Antibody Fv design against a Bacillota thioredoxin family protein

The target is a thioredoxin family protein from Bacillota, or possibly one domain of it.

Target sequence: MSFFSFGKKKNTETEQEANTPAANAGHAIASVKILGSGCASCNQLEKATKEALQERGLSVEIEHVRDFADISAYGVMSTPALVVNETVLSFGKVLKKKDVLALLETFAGTAGQ

Starting Fv: VH: EVQLQESGPSLVKPSQTLSLTCSVTGDSITSDHWSWIRKFPGNKLEYMGYISLFGRTYYHPSLKSRISITRDTSKNQHYLQLSSVTTEDTATYYCANILYPYWGEGTLVTVSA VL: DIVLTQSPATLSVTPGDSVSLSCRASQSIDGVLHWYQQKSHESPRLLIKYATQSLSGIPSRFSGSGSGTDFTLSINSVETEDFGMYFCQQGYDENLTFGGGTKLEIK

A model of the two together, with the target as the first chain:
Amino acid sequence: MSFFSFGKKKNTETEQEANTPAANAGHAIASVKILGSGCASCNQLEKATKEALQERGLSVEIEHVRDFADISAYGVMSTPALVVNETVLSFGKVLKKKDVLALLETFAGTAGQ
Amino acid sequence: EVQLQESGPSLVKPSQTLSLTCSVTGDSITSDHWSWIRKFPGNKLEYMGYISLFGRTYYHPSLKSRISITRDTSKNQHYLQLSSVTTEDTATYYCANILYPYWGEGTLVTVSA
Amino acid sequence: DIVLTQSPATLSVTPGDSVSLSCRASQSIDGVLHWYQQKSHESPRLLIKYATQSLSGIPSRFSGSGSGTDFTLSINSVETEDFGMYFCQQGYDENLTFGGGTKLEIK
Repeated sequence: MSFFSFGKKKNTETEQEANTPAANAGHAIASVKILGSGCASCNQLEKATKEALQERGLSVEIEHVRDFADISAYGVMSTPALVVNETVLSFGKVLKKKDVLALLETFAGTAGQ
Repeated sequence: EVQLQESGPSLVKPSQTLSLTCSVTGDSITSDHWSWIRKFPGNKLEYMGYISLFGRTYYHPSLKSRISITRDTSKNQHYLQLSSVTTEDTATYYCANILYPYWGEGTLVTVSA
Repeated sequence: DIVLTQSPATLSVTPGDSVSLSCRASQSIDGVLHWYQQKSHESPRLLIKYATQSLSGIPSRFSGSGSGTDFTLSINSVETEDFGMYFCQQGYDENLTFGGGTKLEIK
């Protein structure tokens, strides 16, 4: 049984606590994963994500998840996918650095950065 | 449990805009990514695009000039608009979420003079 | 776009037969291929994710195999409830596509 009520739709109130504009989005970025088998698109997304993290001054290491059982556990049906703090932010899309920056900013919010 | 319901006109004239609503109950539309898929006569399926949990949209390139997917989080609804329709757009239209793949019942839209 | 070619277009069988449905991709999609079933007047139902992974509640007679360009959905001992359309879908690139489908019908 999953504990963290925030894996999929659990009890953790994963609705991103919105009592302030940045409540849920104020979470510090603690983990970043790229889901995909290591294809060219996966490597392009990883590169863009690394550049975006560097521009934000974050030293979080990117984990590249290649095992399809592990990828499937996130619920995505297409790759590559970007996962931040166990939340799927994008899937089936090769984002450029600018797009990744925008997603990271929305996730982290204005208060937590 | 998540439930999805498509609604909108069943008959649309050529050159008009096809507009459909997906109403979601049982979860907030900000907790998943939401897609539109259509099935043509002859059983051919086409993935049209999706709107992410943060409101970003991704469209199949063949539809990119004509498609718009939007949402209203206060009504817990997302919407499909397809402009400049022709008889080739006659299909059953489905909405679906992505991380927990629930599909709506589908709604037939006929494009006819 | 990645083209998925399903064959045969129609497969006529008697309940109890075992069958294989083919999906061939126009380029390697690694293992990012999914199988759906759609019975008459129903919405599509996901059976298999990532070529081989059956969803919870899917009868064990359904199994998937393959990687790269050639994929197979196997149904061991077809039951009357299995008749309908079967579609493959790839999620390898941004332009998600479906195969043309295989109709499984009673002989």

The site takes in a target helix spanning F68 to Y74, the loop from G75 to T79, a strand and loop from T87 to K93, and a second helix bearing L103, T106 and F107. Numbering is sequential along each chain, and binder residues are marked heavy or light. All structures and binding effects here, however plausible, are computed predictions rather than measurements.

The first candidate, heavy H33->M, is predicted to bind more weakly than the starting design. The histidine rests against target F91 and hydrogen-bonds to the V88 backbone. Methionine touches target V88, L89 and F91, but the bond is gone and the pose moves. Added nonpolar contact apparently does not replace that polar anchor.

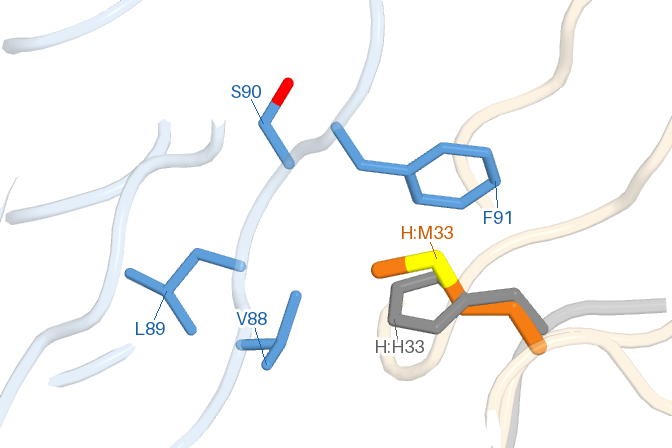
Heavy H33->M near target V88, L89 and F91, with the old side chain gray, the new one orange and target residues blue. These views use one predicted model apiece and draw its polar contacts as dashes; the text counts only contacts that most of the models share.

Pairing heavy Y58->F with light Y50->N sharply lowers predicted affinity. Heavy Y58 lies against target K93, while light Y50 covers target F68, I71 and S72 and hydrogen-bonds to the V76 backbone. The candidate cannot be placed reliably, so its new contacts are unknown.

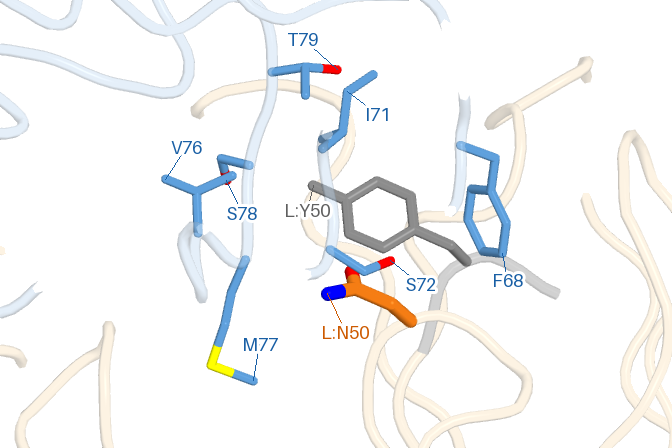
Light Y50->N with target F68, I71, S72 and V76.

With heavy Y58->F and light Y50->S, modelled association is strongly disfavored relative to the running best. Again no dependable pose emerges. Serine, like asparagine, is probably too short to span the target helix and loop, though the heavy replacement may contribute.

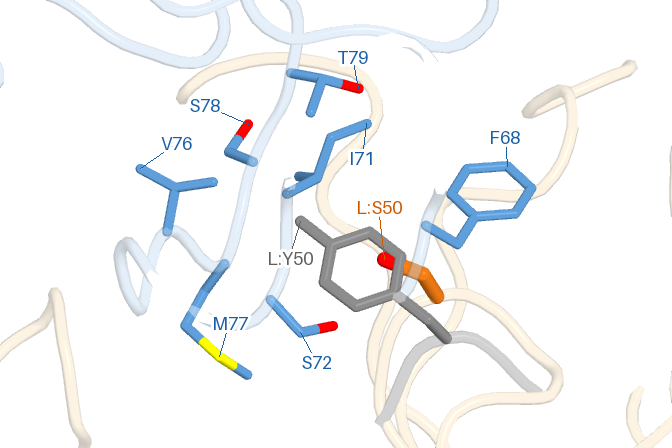
Light Y50->S with target F68, I71, S72 and V76.

The light Y92->F candidate is a stronger predicted binder and becomes the running best. The tyrosine only grazes target C39 and T79, and phenylalanine grazes T79 alone. The gains lie elsewhere: backbone hydrogen bonds join heavy Y100 to target G75 and light E94 to target G92, and heavy P101 meets target M77. Dropping the hydroxyl may let the Fv settle better, but the local contacts do not show how.

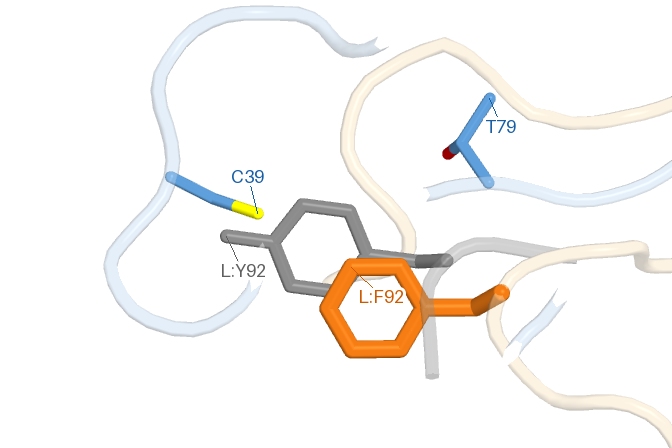
Light Y92->F beside target C39 and T79.

Adding heavy I98->N and light G31->L lowers predicted affinity. Asparagine keeps the contact with target F91, and leucine presses on target F68, which glycine hardly reached. Despite some new contacts elsewhere, heavy Y100 loses its hold on target A73 to G75. The two replacements' effects cannot be separated.

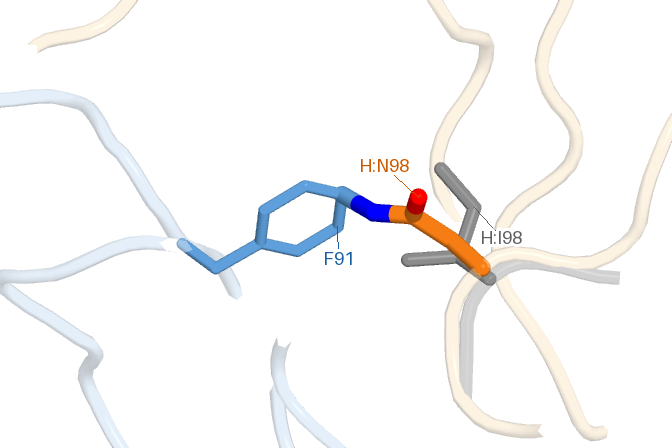
Heavy I98->N beside target F91.

For the candidate carrying heavy D27->N and light G91->S, computed association is strongly disfavored, with no reliable pose. Heavy D27 has no lasting target contact, whereas the light G91 backbone hydrogen-bonds to that of target T79. A side chain may crowd this close approach, although the pair does not isolate it.

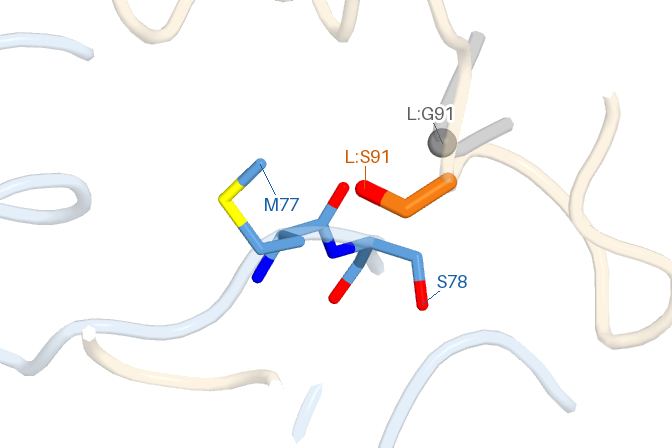
Light G91->S near target M77 and S78, with the variant laid onto the earlier pose.

Light G31->Y is predicted to give a much weaker binder than the running best. The ring leans on target F68, which glycine only skimmed, and heavy Y100 again parts from target A73 to G75. Bulk here may disturb how the Fv sits.

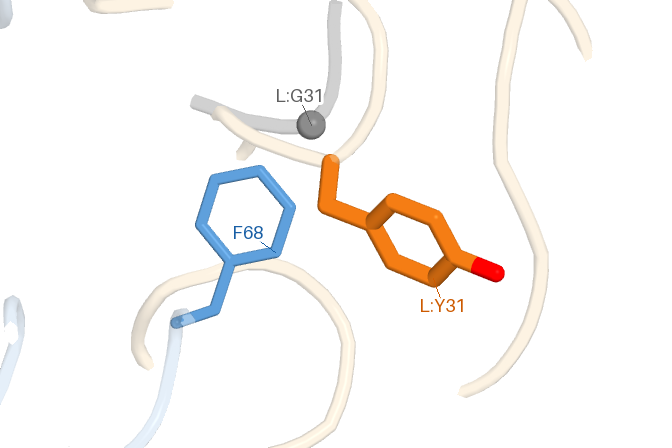
Light G31->Y beside target F68.

On its own, light Y50->S greatly lowers expected affinity. Serine still touches target F68 but gives up I71, S72, T79 and the bond to the V76 backbone, and the binder shifts. Losing this tyrosine is thus damaging without any heavy replacement, probably because its ring and hydroxyl engage helix and loop together.

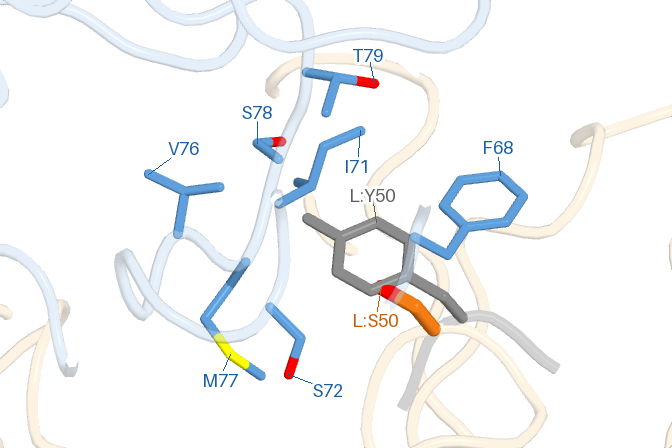
Light Y50->S among target F68, I71, S72, V76 and T79.

With heavy D27->W and heavy H33->N, predicted association is far less favorable. The tryptophan, like the aspartate, finds no steady partner. In a changed pose, heavy N33 leaves target V88 and F91 for S72 and G75, and heavy F54 comes off target L103, T106 and F107. The lost histidine is the likelier cause.

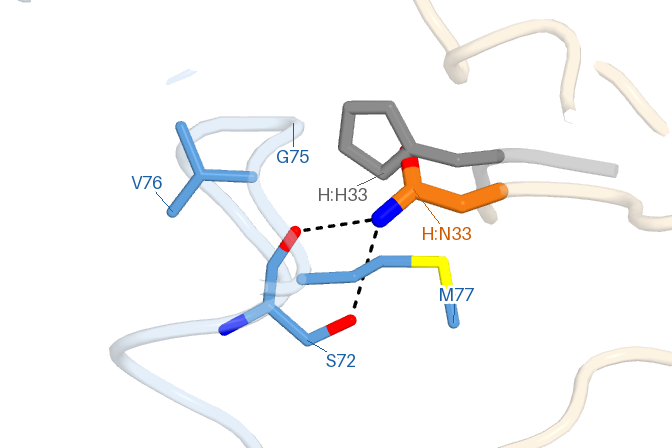
Heavy H33->N near target S72 and G75, with the old binder laid onto the new pose.

The heavy Y100->P candidate is about level with the running best in predicted binding and is not kept. Tyrosine contacts target Y74 and bonds to the A73 and G75 backbones. Proline, which has no backbone NH to donate, just brushes target G75, while the pose shifts and light K49 settles against target S72. The heavy Y100 contacts therefore seem dispensable, and their loss alone may not explain the earlier declines.

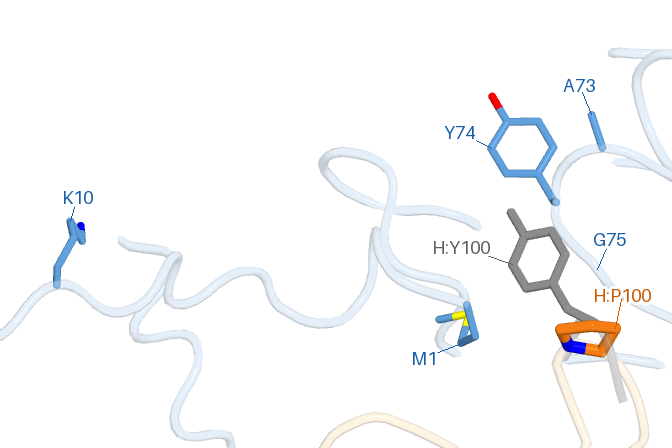
Heavy Y100->P with target A73, Y74 and G75.

Heavy F54->W reduces computed affinity. Phenylalanine sits on a largely nonpolar patch of target L89, L103, T106 and F107. Tryptophan keeps all but L103, yet the pose moves and heavy H33 loses its bond to target V88. The larger ring seems to fit only at its neighbors' expense.

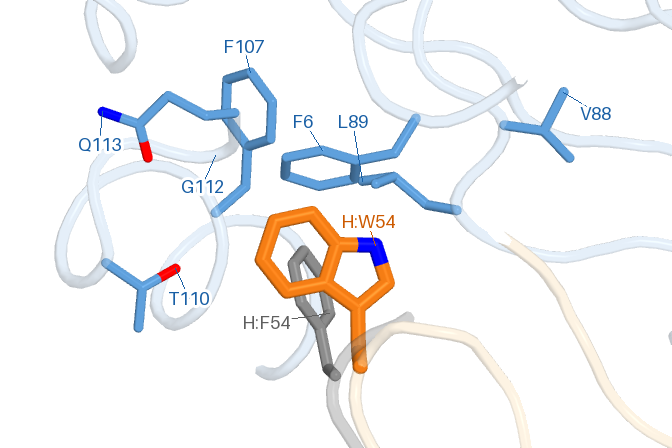
Heavy F54->W with target V88, L89 and F107.

For heavy Y50->W with light E94->Q, modelled association is strongly disfavored, and no trustworthy pose results. Heavy Y50 rests on target F91, and light E94 forms a salt bridge with target K93. Crowding by the larger ring, loss of the charge, or both could be responsible.

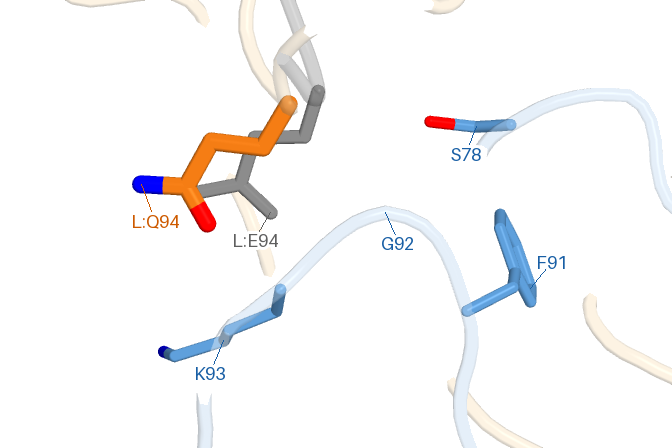
Light E94->Q near target F91, G92 and K93.

The candidate with heavy I98->S and light K49->N is a stronger predicted binder, and both replacements join light F92 in the running best. Serine keeps isoleucine's contact with target F91. In the framework, lysine touched target M77 and bonded to the S72 backbone, whereas asparagine bonds to the S72 side chain. Heavy Y100 now bonds to that backbone, and heavy R56 reaches target L103. Smaller side chains may allow a closer fit, though neither can be credited alone.

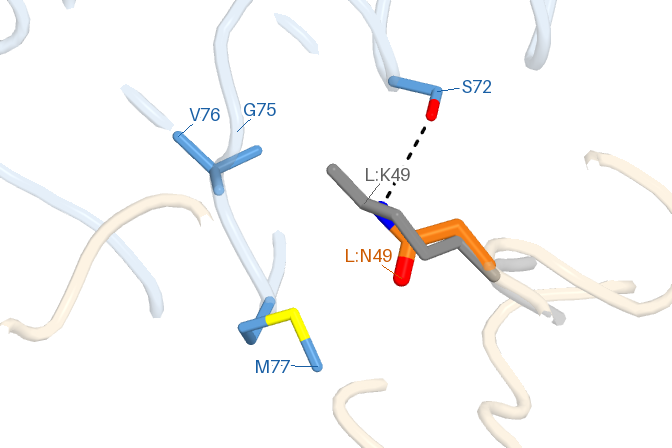
Light K49->N with target S72, G75, V76 and M77.

Combining light Y50->R and light F92->N lowers predicted affinity by a wide margin. Arginine reaches target F68 and I71 but lacks tyrosine's contacts with S72 and T79 and its bond to V76. Asparagine grazes target T79 just as phenylalanine does, so suspicion falls on the arginine.

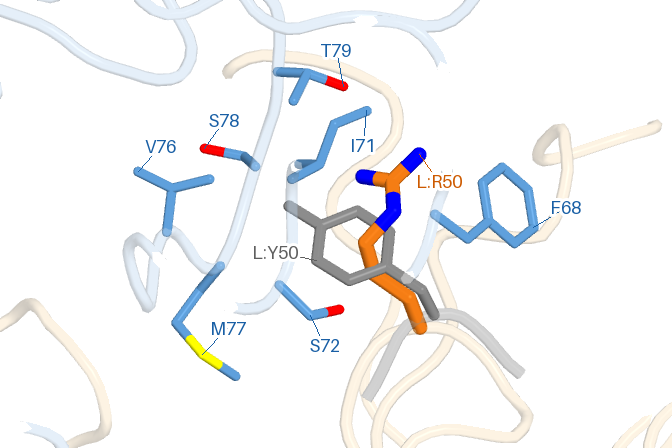
Light Y50->R with target F68, I71, S72 and V76.

With heavy R56->L and light Y50->R, expected association is strongly disfavored. Leucine preserves the contact with target L103, but light R50 again holds only target F68 and I71, and the pose shifts. A long, flexible cation appears to be a poor substitute for the tyrosine.

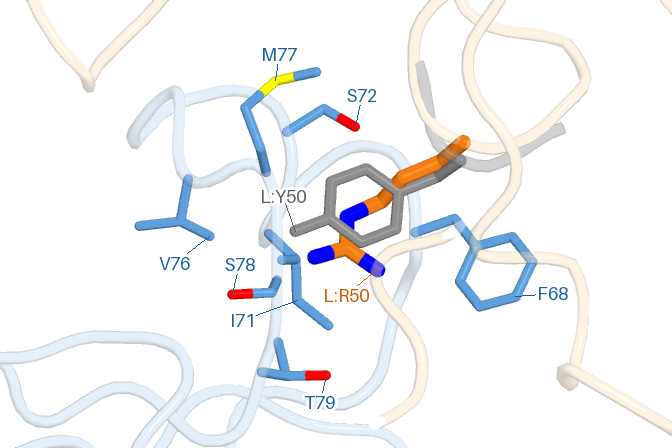
Light Y50->R among target F68, I71, S72, V76 and T79.

Light V32->Y with light Q89->M makes a weaker predicted binder. Valine touches only target F68, while tyrosine adds hydrogen bonds to S37 and T79. Methionine meets target M77 more fully than glutamine does. However, light Y50 and light G91 both lose target T79, so the new contacts may displace more useful ones.

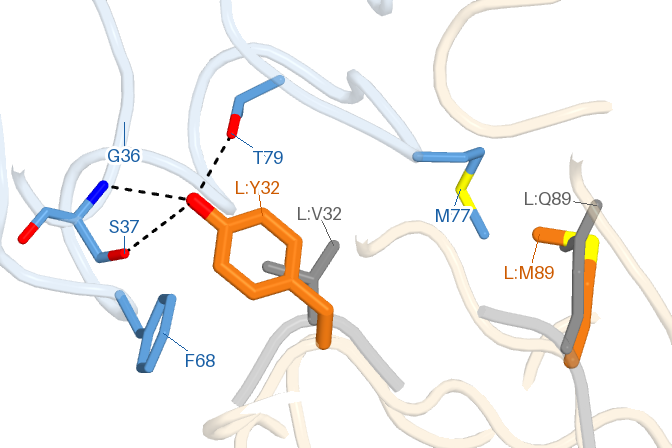
Light V32->Y and light Q89->M with target S37, F68, M77 and T79.

Heavy H33->Q sharply lowers modelled affinity. Glutamine keeps target F91 but loses L89 and the V88 backbone bond, and neighboring heavy contacts slip as the pose moves. Polarity alone seems insufficient without the geometry of the histidine ring.

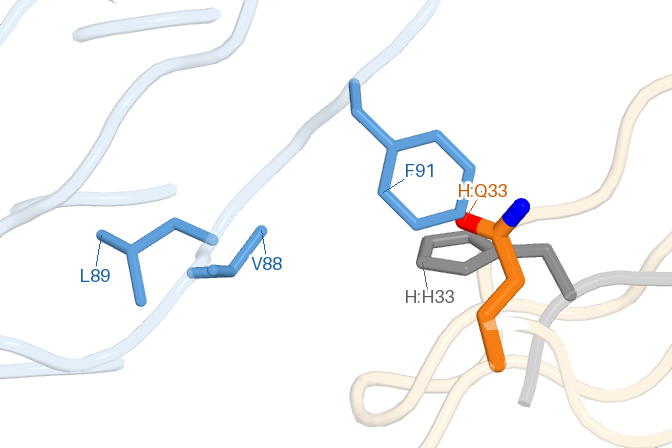
Heavy H33->Q beside target V88, L89 and F91.

For heavy Y58->S, predicted association is on par with the running best, which stays unchanged. Tyrosine lies along target K93 and serine scarcely reaches it, suggesting that this contact contributes little.

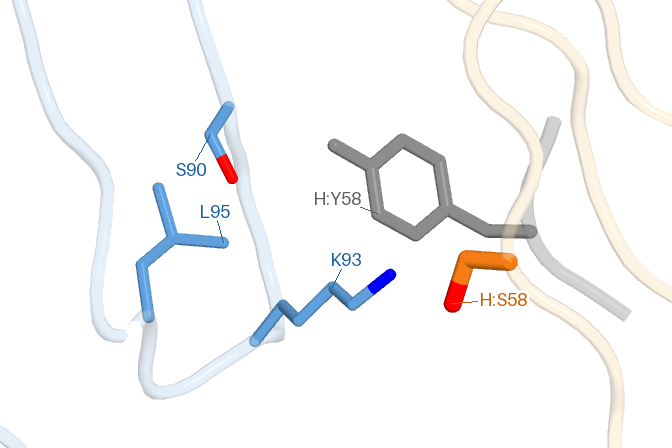
Heavy Y58->S near target S90, K93 and L95.

The overall best design carries light Y92->F, heavy I98->S and light K49->N. It is predicted to bind far better than the start, with a confidently modelled interface.

Final Fv: VH: EVQLQESGPSLVKPSQTLSLTCSVTGDSITSDHWSWIRKFPGNKLEYMGYISLFGRTYYHPSLKSRISITRDTSKNQHYLQLSSVTTEDTATYYCANSLYPYWGEGTLVTVSA VL: DIVLTQSPATLSVTPGDSVSLSCRASQSIDGVLHWYQQKSHESPRLLINYATQSLSGIPSRFSGSGSGTDFTLSINSVETEDFGMYFCQQGFDENLTFGGGTKLEIK

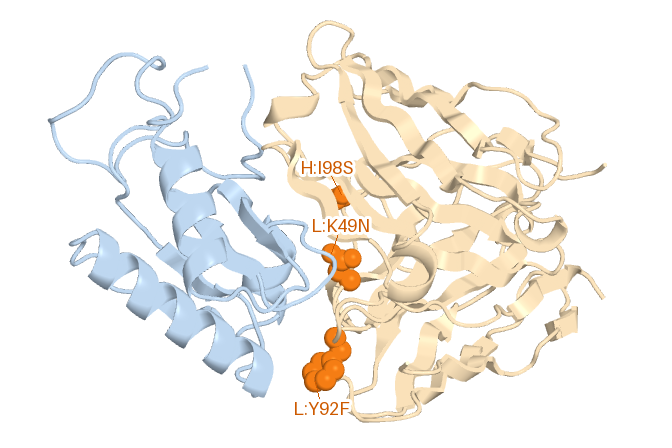
The final complex, with the target pale blue, the binder pale orange and side chains that differ from the start as orange spheres.

Against this target, the predictions favor keeping light Y50 to span the target F68 helix and the V76 backbone, heavy H33 to bond to the target V88 backbone, and heavy F54 to cover the nonpolar patch around target L89 and F107. They favor phenylalanine at light 92 and, as a pair, small polar residues at heavy 98 and light 49. Paired replacements suggest, less firmly, keeping light G91 against target T79 and the negative charge of light E94 opposite target K93.

Heavy 58 tolerates serine and heavy 100 tolerates proline. The predictions discourage extra bulk at light 31 and heavy 54, and possibly at light 32 and heavy 50, where larger side chains may cost more of the existing fit than they add.